# Minibinder mutants against a bacterial DUF4920 domain-containing protein

Target, a DUF4920 domain-containing protein: MKITIHLFFLLVTFLSFSQNSEKEGKSEMNFYGEQFSIVEESVELTKGQIISSCPNKGCWVKVTSGSEELFVTFKNYAFFVPKNGIAGKEIIIKGAVEADTISVPQLKHYALDAGKTKEEISKIKNPQITKSIVADGVAIIN

Starting binder: GSLTEAEYEEYDRLFIRAYHLAENGNDKDADEKLAGLRKLNEKANYPALERLEQQVRIFRRERAQ

Backbone model:
């Protein structure tokens, strides 16, 4: 892992220097958290587009990936992404996708607590799956 | 941090659940998850919890408008 991070860091450094010849002054992508290789097609890479981020600190991001919405938190809550200016950007996430299933009885309990009517509650027929990643690191495409 | 692996997994699960419950208007159940997070955060002291509580207030204000 550290050897892979070192090699990837050198590659990213080259790309950053190439991009800095004009007045733009930004690299093509920015890494947050653990450095990782985007060319080795690791099994724990997820590609998506940022919907929104945590206000004021960038403590999480919501991401769309294909037809799915993912809630992305950062390992040990130890690193942050930019709080503004990243919505709509592509993101590559290193981390396993996890699923949390909310059962029909639990959904009905939540609906009751939210003041839904008996008729509204009776329409709840299927469990709800929410998907998340605890990211080791992310790369955001500029 | 200072959390055990099991405590960290519970923290993360509570964090994600609190976010989605608050986003969907399930304020009572979101508050229960936040209370659990506060207890665990006495050990972890993660700054992300303060930001989640702020986001929960934003959801509630936007819904009230």

All structures and binding outcomes here are computed, not measured.

## 1. D12Q

Binder D12, in helix 1, hydrogen-bonds to target T73 and Y77. D12Q brings a large gain in predicted affinity. Glutamine keeps both bonds and also rests against target Y77 and V134, so a longer, neutral side chain appears to fit better. This mutant becomes the current lead.

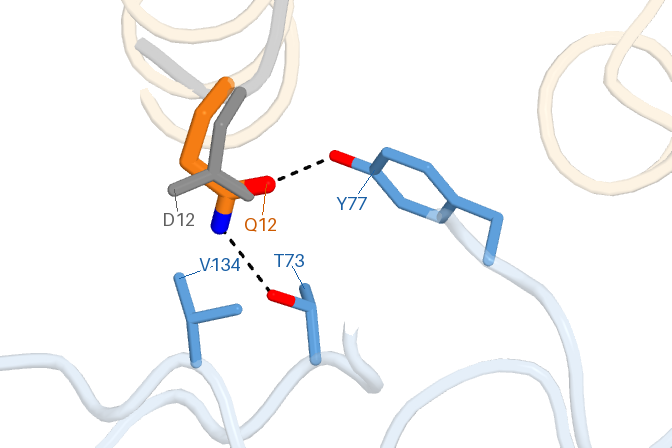
D12Q with target T73, Y77 and V134, the old side chain gray, the new one orange and target residues blue. These views use one predicted model apiece and draw its polar contacts as dashes; the text counts only contacts that most of the models share.

## 2. Y11L, Q12T, R51N

Binder Y11 and Q12 both touch target Y77, while R51 in helix 3 meets target C54, K57 and C59. With these mutations, engagement is predicted to fade. N51 adds a hydrogen bond to target N56, but T12 loses target T73 and V134, perhaps because threonine is too short.

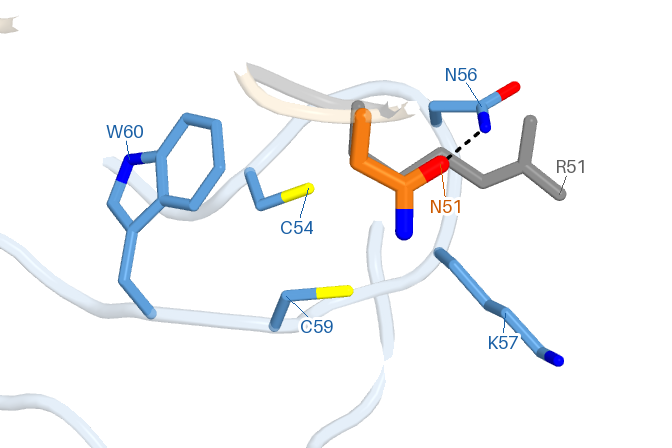
R51N with target C54, N56, K57 and C59.

## 3. D29E

Binder D29, in helix 2, lies against target Y110 and the like-charged D113. The D29E mutant shows poorer predicted binding. Glutamate keeps the same neighbors, but binder R17 loses its hydrogen bond to target Y110, which may contribute.

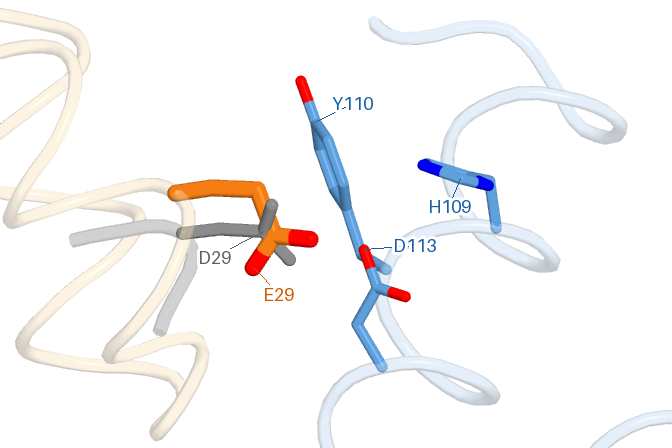
D29E with target H109, Y110 and D113.

## 4. R17K, E23Y, R51Y

Binder R17 and E23 form salt bridges with target D100 and K62, respectively, and R51 adjoins target K57. With all three replaced, binding is expected to be greatly reduced. K17 keeps its bridge, though not arginine's bond to target Y110, and Y23 finds no stable partner. The broken bridge to K62 is a plausible cause.

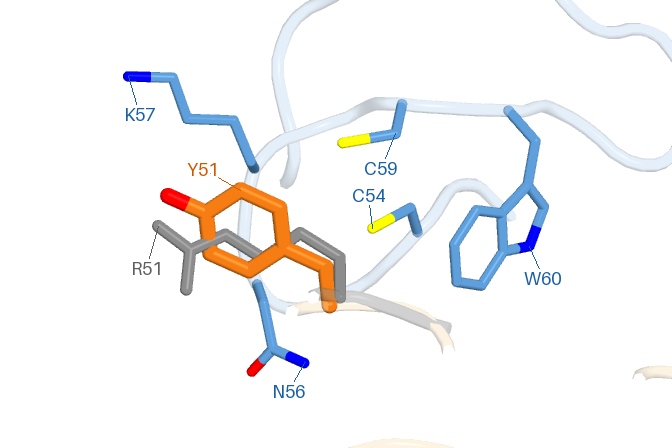
R51Y with target C54, N56, K57 and C59.

## 5. Y8H, Y19W, Y46D

Binder Y8 and loop residue Y46 touch target N76 and Y77, while Y19 meets target W60, K62 and F71. Modeling suggests that this mutant loses much of its affinity. No reliable bound arrangement emerges, so contacts cannot identify the cause.

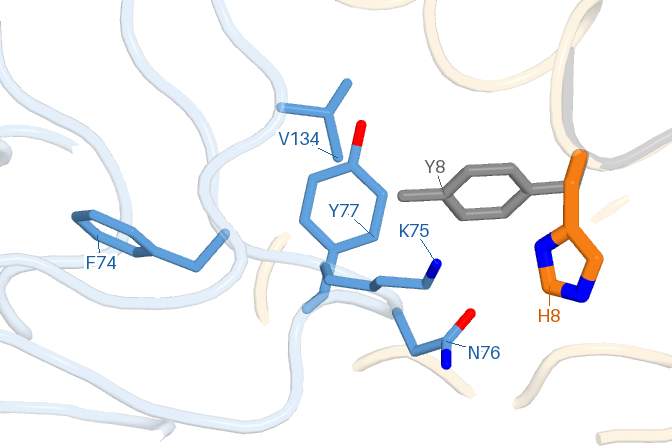
Y8H superimposed on the current lead's pose, with target N76 and Y77.

## 6. Q55D

Binder Q55, in helix 3, rests on target W60. Here Q55D sharply lowers predicted binding. The binder cannot be placed reliably; a short, charged side chain may be a poor neighbor for the tryptophan ring.

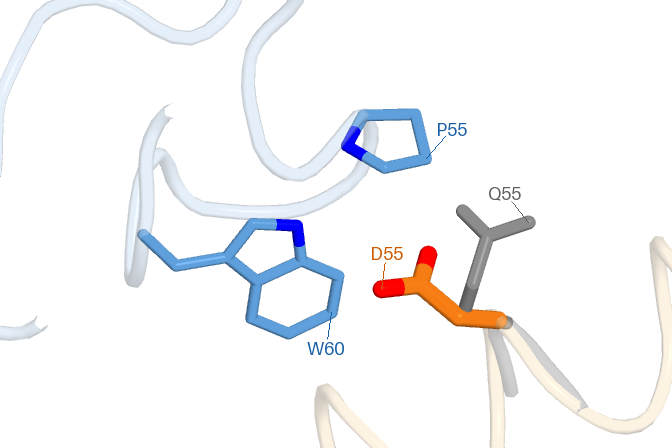
Q55D superimposed on the current lead's pose, with target P55 and W60.

## 7. Y8I, R17H, Q55W

Binder Y8 hydrogen-bonds to the backbone of target N76, R17 pairs with target D100, and Q55 touches target W60. The mutations bring a large loss of predicted affinity. The complex is too uncertain to interpret, although histidine, being mostly neutral, would probably weaken the salt bridge.

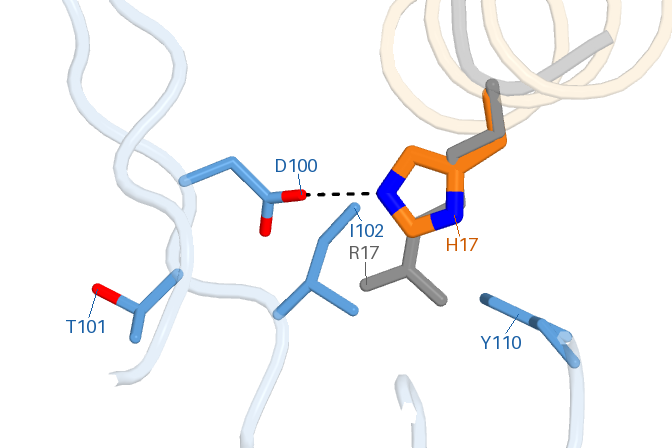
R17H with target D100, I102 and Y110.

## 8. L21Y

Binder L21, in helix 1, leans on target Y110. The L21Y mutant's engagement is predicted to fade sharply. With no dependable model of the complex, the loss remains unexplained.

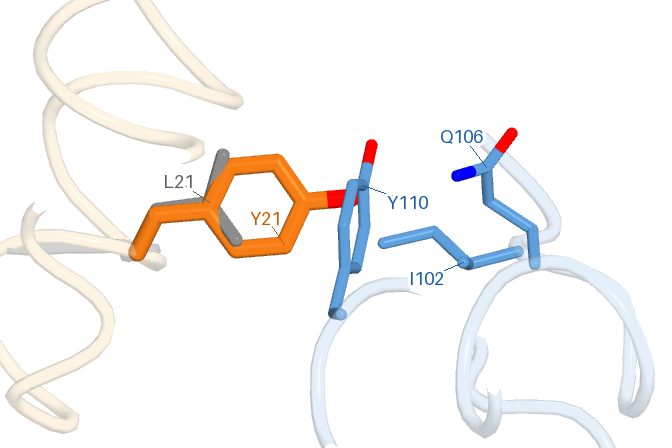
L21Y superimposed on the current lead's pose, with target I102, Q106 and Y110.

## 9. L21Q, K28M, D29L

Binder L21 and D29 touch target Y110, and K28 forms a salt bridge with target D113. This mutant shows far poorer predicted binding. Q21 makes no lasting contact, M28 trades the bridge for contact with target A114, and binder Q12 loses both hydrogen bonds. These losses seem to outweigh any relief from removing the acid near target D113.

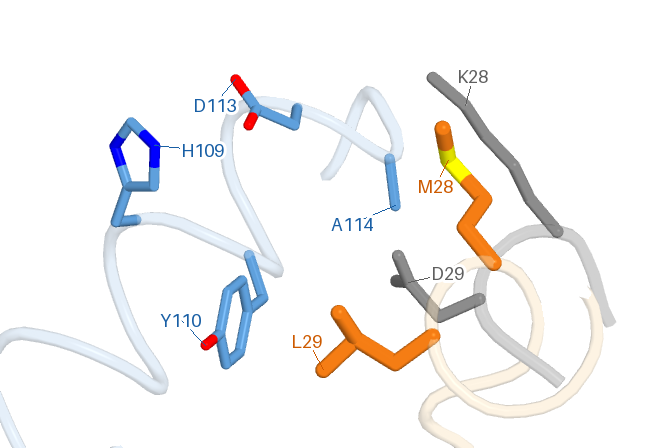
D29L and K28M with target Y110, D113 and A114.

## 10. Y8D, I16W, Q54S

Binder Y8 and Q54 hydrogen-bond to target N76 and N56, respectively, and I16 touches target F71. With these mutations applied, modeled binding is reduced. D8 and S54 largely disengage, while W16 spreads across target W60, F71 and T73. It may crowd its binder neighbors, since F15 leaves target F71 and Q12 changes hydrogen-bond partners.

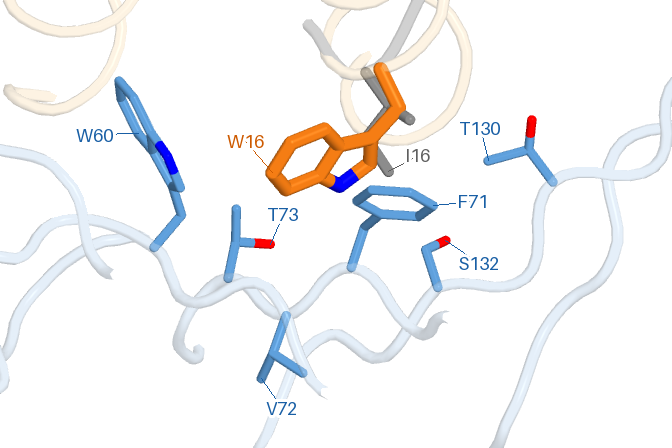
I16W with target W60, F71, T73 and S132.

## 11. I16L, R17F, L21F

Along helix 1, binder I16, R17 and L21 meet target F71, D100 and Y110, respectively. Modeling suggests that the binder loses considerable affinity. Its placement becomes uncertain, but phenylalanine cannot form a salt bridge with D100, a possible contributor.

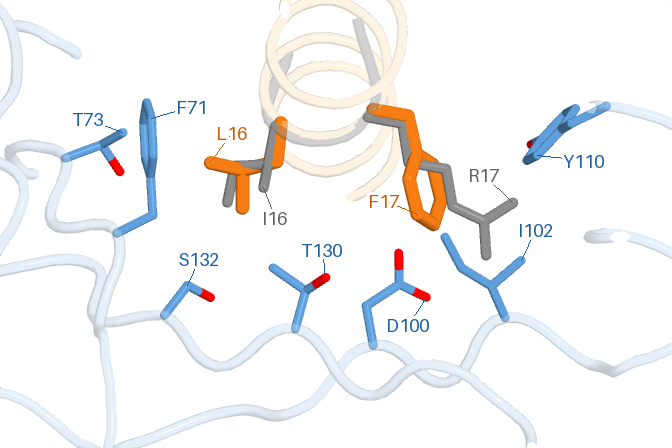
R17F and I16L superimposed on the current lead's pose, with target F71, D100 and Y110.

## 12. N26Y, D29E, R51G

Binder loop residue N26 hydrogen-bonds to the backbone of target Y110, while D29 and R51 sit near like charges, target D113 and K57. Here the mutations raise predicted binding. Y26 lies against target L107 and Y110, and G51 only grazes the target. Added ring contact and reduced repulsion from K57 could both help; D29E, unfavorable alone, is a less likely cause. All three pass into the current lead.

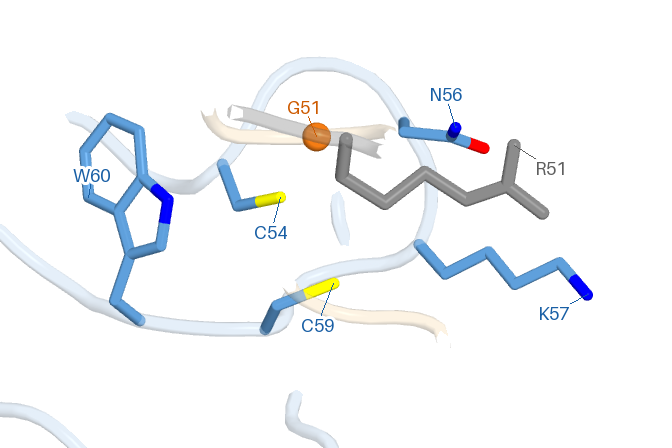
R51G with target C54, N56, K57 and C59.

## 13. Y8K, N24F, Y26F

Binder Y8 touches target N76 and Y77, N24 hydrogen-bonds to target Q128, and Y26 covers target L107 and Y110. The result is a gain in predicted affinity. F24, at the end of helix 1, reaches target I102, Q128 and T130, while F26 keeps its partners and K8 retains only N76. Broader nonpolar contact at position 24 is a plausible reason, though no mutant isolates it. This becomes the current lead.

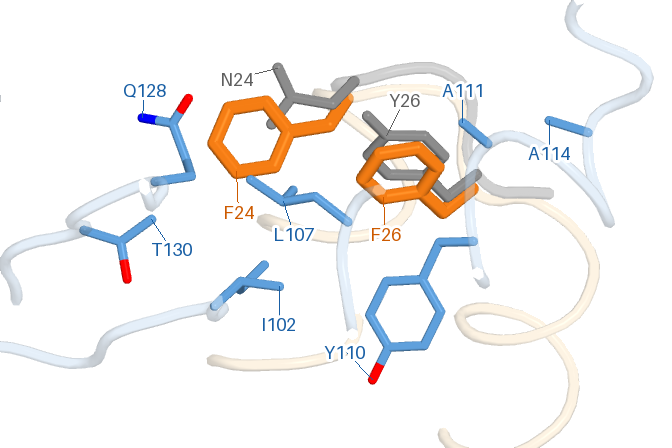
Y26F and N24F with target I102, L107, Y110, Q128 and T130.

## 14. Y19W, L21W, K28H

Binder Y19 meets target W60, K62 and F71, L21 touches target Y110, and K28 pairs with target D113. This mutant shows much poorer predicted binding. Both tryptophans keep the old contacts and W21 adds target I102, but H28 disengages. The lost salt bridge may be responsible, as may the added bulk.

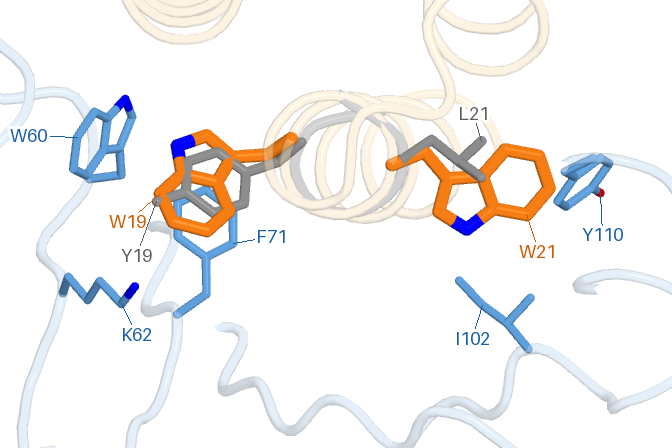
Y19W and L21W with target W60, K62, F71, I102 and Y110.

## 15. Q55W

Binder Q55 now touches target P55 and W60. With Q55W applied, predicted binding is roughly maintained, and the current lead stands. Tryptophan keeps both contacts, suggesting that this position accepts bulk more readily than the short, charged aspartate.

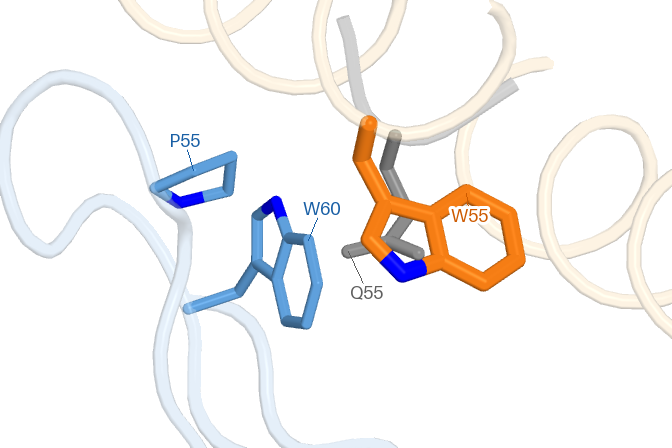
Q55W with target P55 and W60.

## 16. L21Y, F26Y, E29Q

Binder L21, F26 and E29 surround target Y110. Modeling suggests that the mutant retains about the same affinity, and it is not carried forward. Y21 adds target I102, and Q29 hydrogen-bonds to target D113. Since L21Y alone is costly in mutant 8, its effect apparently depends on the surrounding residues.

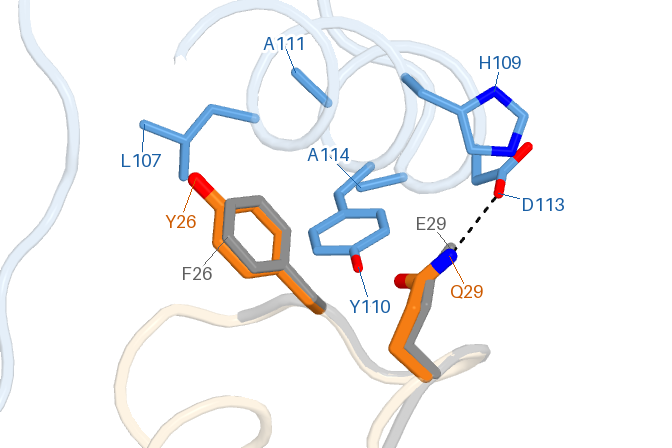
F26Y and E29Q with target L107, Y110 and D113.

## 17. F15Q, I16Q, R17L

Binder F15 nestles among target W60, F71, T73 and Y77, I16 touches target F71 and S132, and R17 pairs with target D100. Here the mutations greatly lower predicted binding. Q16 keeps its neighbors, but Q15 gives up W60 and T73 while hydrogen-bonding to Y77, and L17 loses contact. Losing both the ring and the salt bridge probably explains the drop.

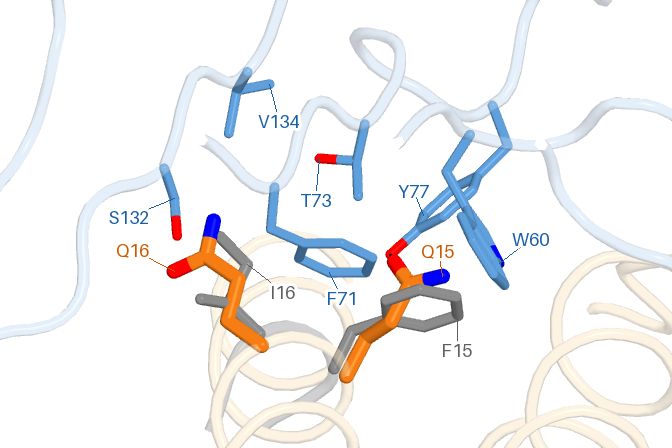
F15Q and I16Q with target W60, F71, T73, Y77 and S132.

## 18. R17K, F26Y, E29Q

Binder R17 pairs with target D100, while F26 and E29 flank target Y110. Predicted affinity is near parity, leaving the current lead in place. K17 preserves the bridge and Q29 again bonds to target D113. Positive charge seems sufficient at position 17, which points toward E23Y or R51Y as the cost in mutant 4.

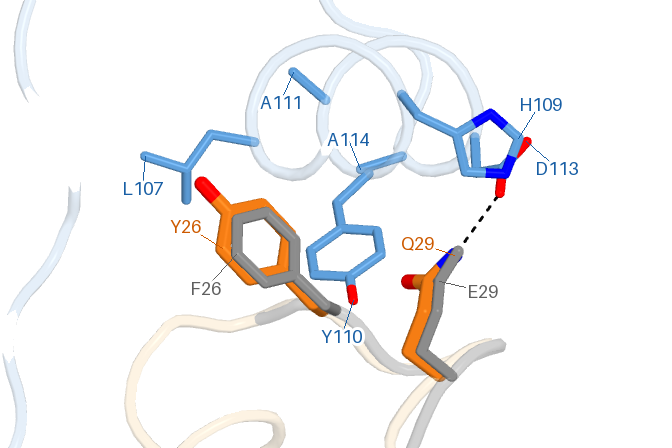
F26Y and E29Q beside target L107, Y110 and D113.

## 19. Y11L, F15S, E23D

Binder Y11 touches target Y77, F15 sits among the target's aromatic rings, and E23 pairs with target K62. Engagement is predicted to fade steeply. S15 makes only a hydrogen bond to Y77, and D23 loses the bridge, probably for lack of reach. New hydrogen bonds from binder Q12 apparently cannot compensate.

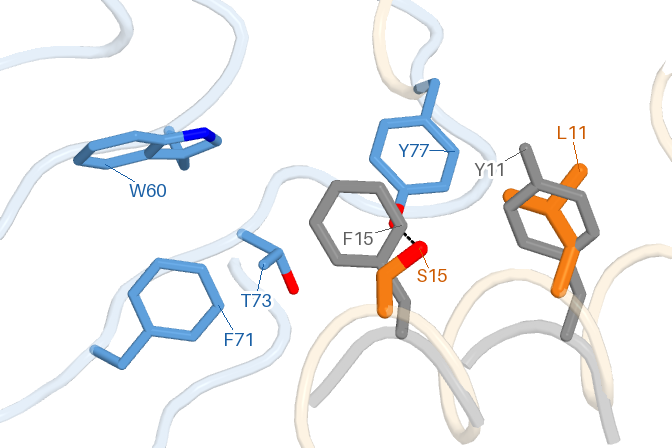
F15S and Y11L with target W60, F71, T73 and Y77.

## What the target asks of a binder

Mutant 13 is the best overall, with predicted binding far better than the start. It carries Y8K, D12Q, N24F, N26F, D29E and R51G.

Final binder: GSLTEAEKEEYQRLFIRAYHLAEFGFDKEADEKLAGLRKLNEKANYPALEGLEQQVRIFRRERAQ

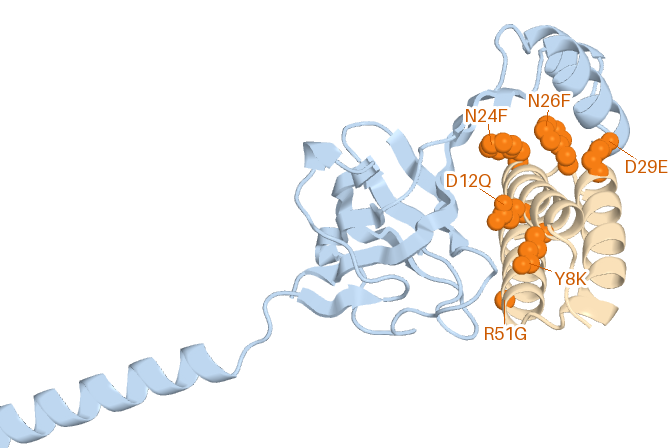
The final complex, with the target pale blue, the binder pale orange and side chains that differ from the start as orange spheres.

The predictions favor an interface carried mainly by binder helix 1, with aromatic F15 and Y19 against target W60 and F71. Glutamine at binder position 12 is the only isolated gain; in the final complex it keeps its contact with target V134, though not its earlier hydrogen bonds. Rings at binder positions 24 and 26, facing target I102, L107 and Y110, and glycine in place of R51 are favored as parts of combinations.

The favored designs also keep three salt bridges: binder arginine or lysine 17 to target D100, binder E23 to target K62, and binder K28 to target D113. Every mutant that removes one of these side-chain types fares far worse, though always alongside other mutations. The predictions likewise argue against small or polar replacements for binder F15 and against aspartate at 55. Leucine is the safest choice at 21, where a ring is tolerated in only one setting.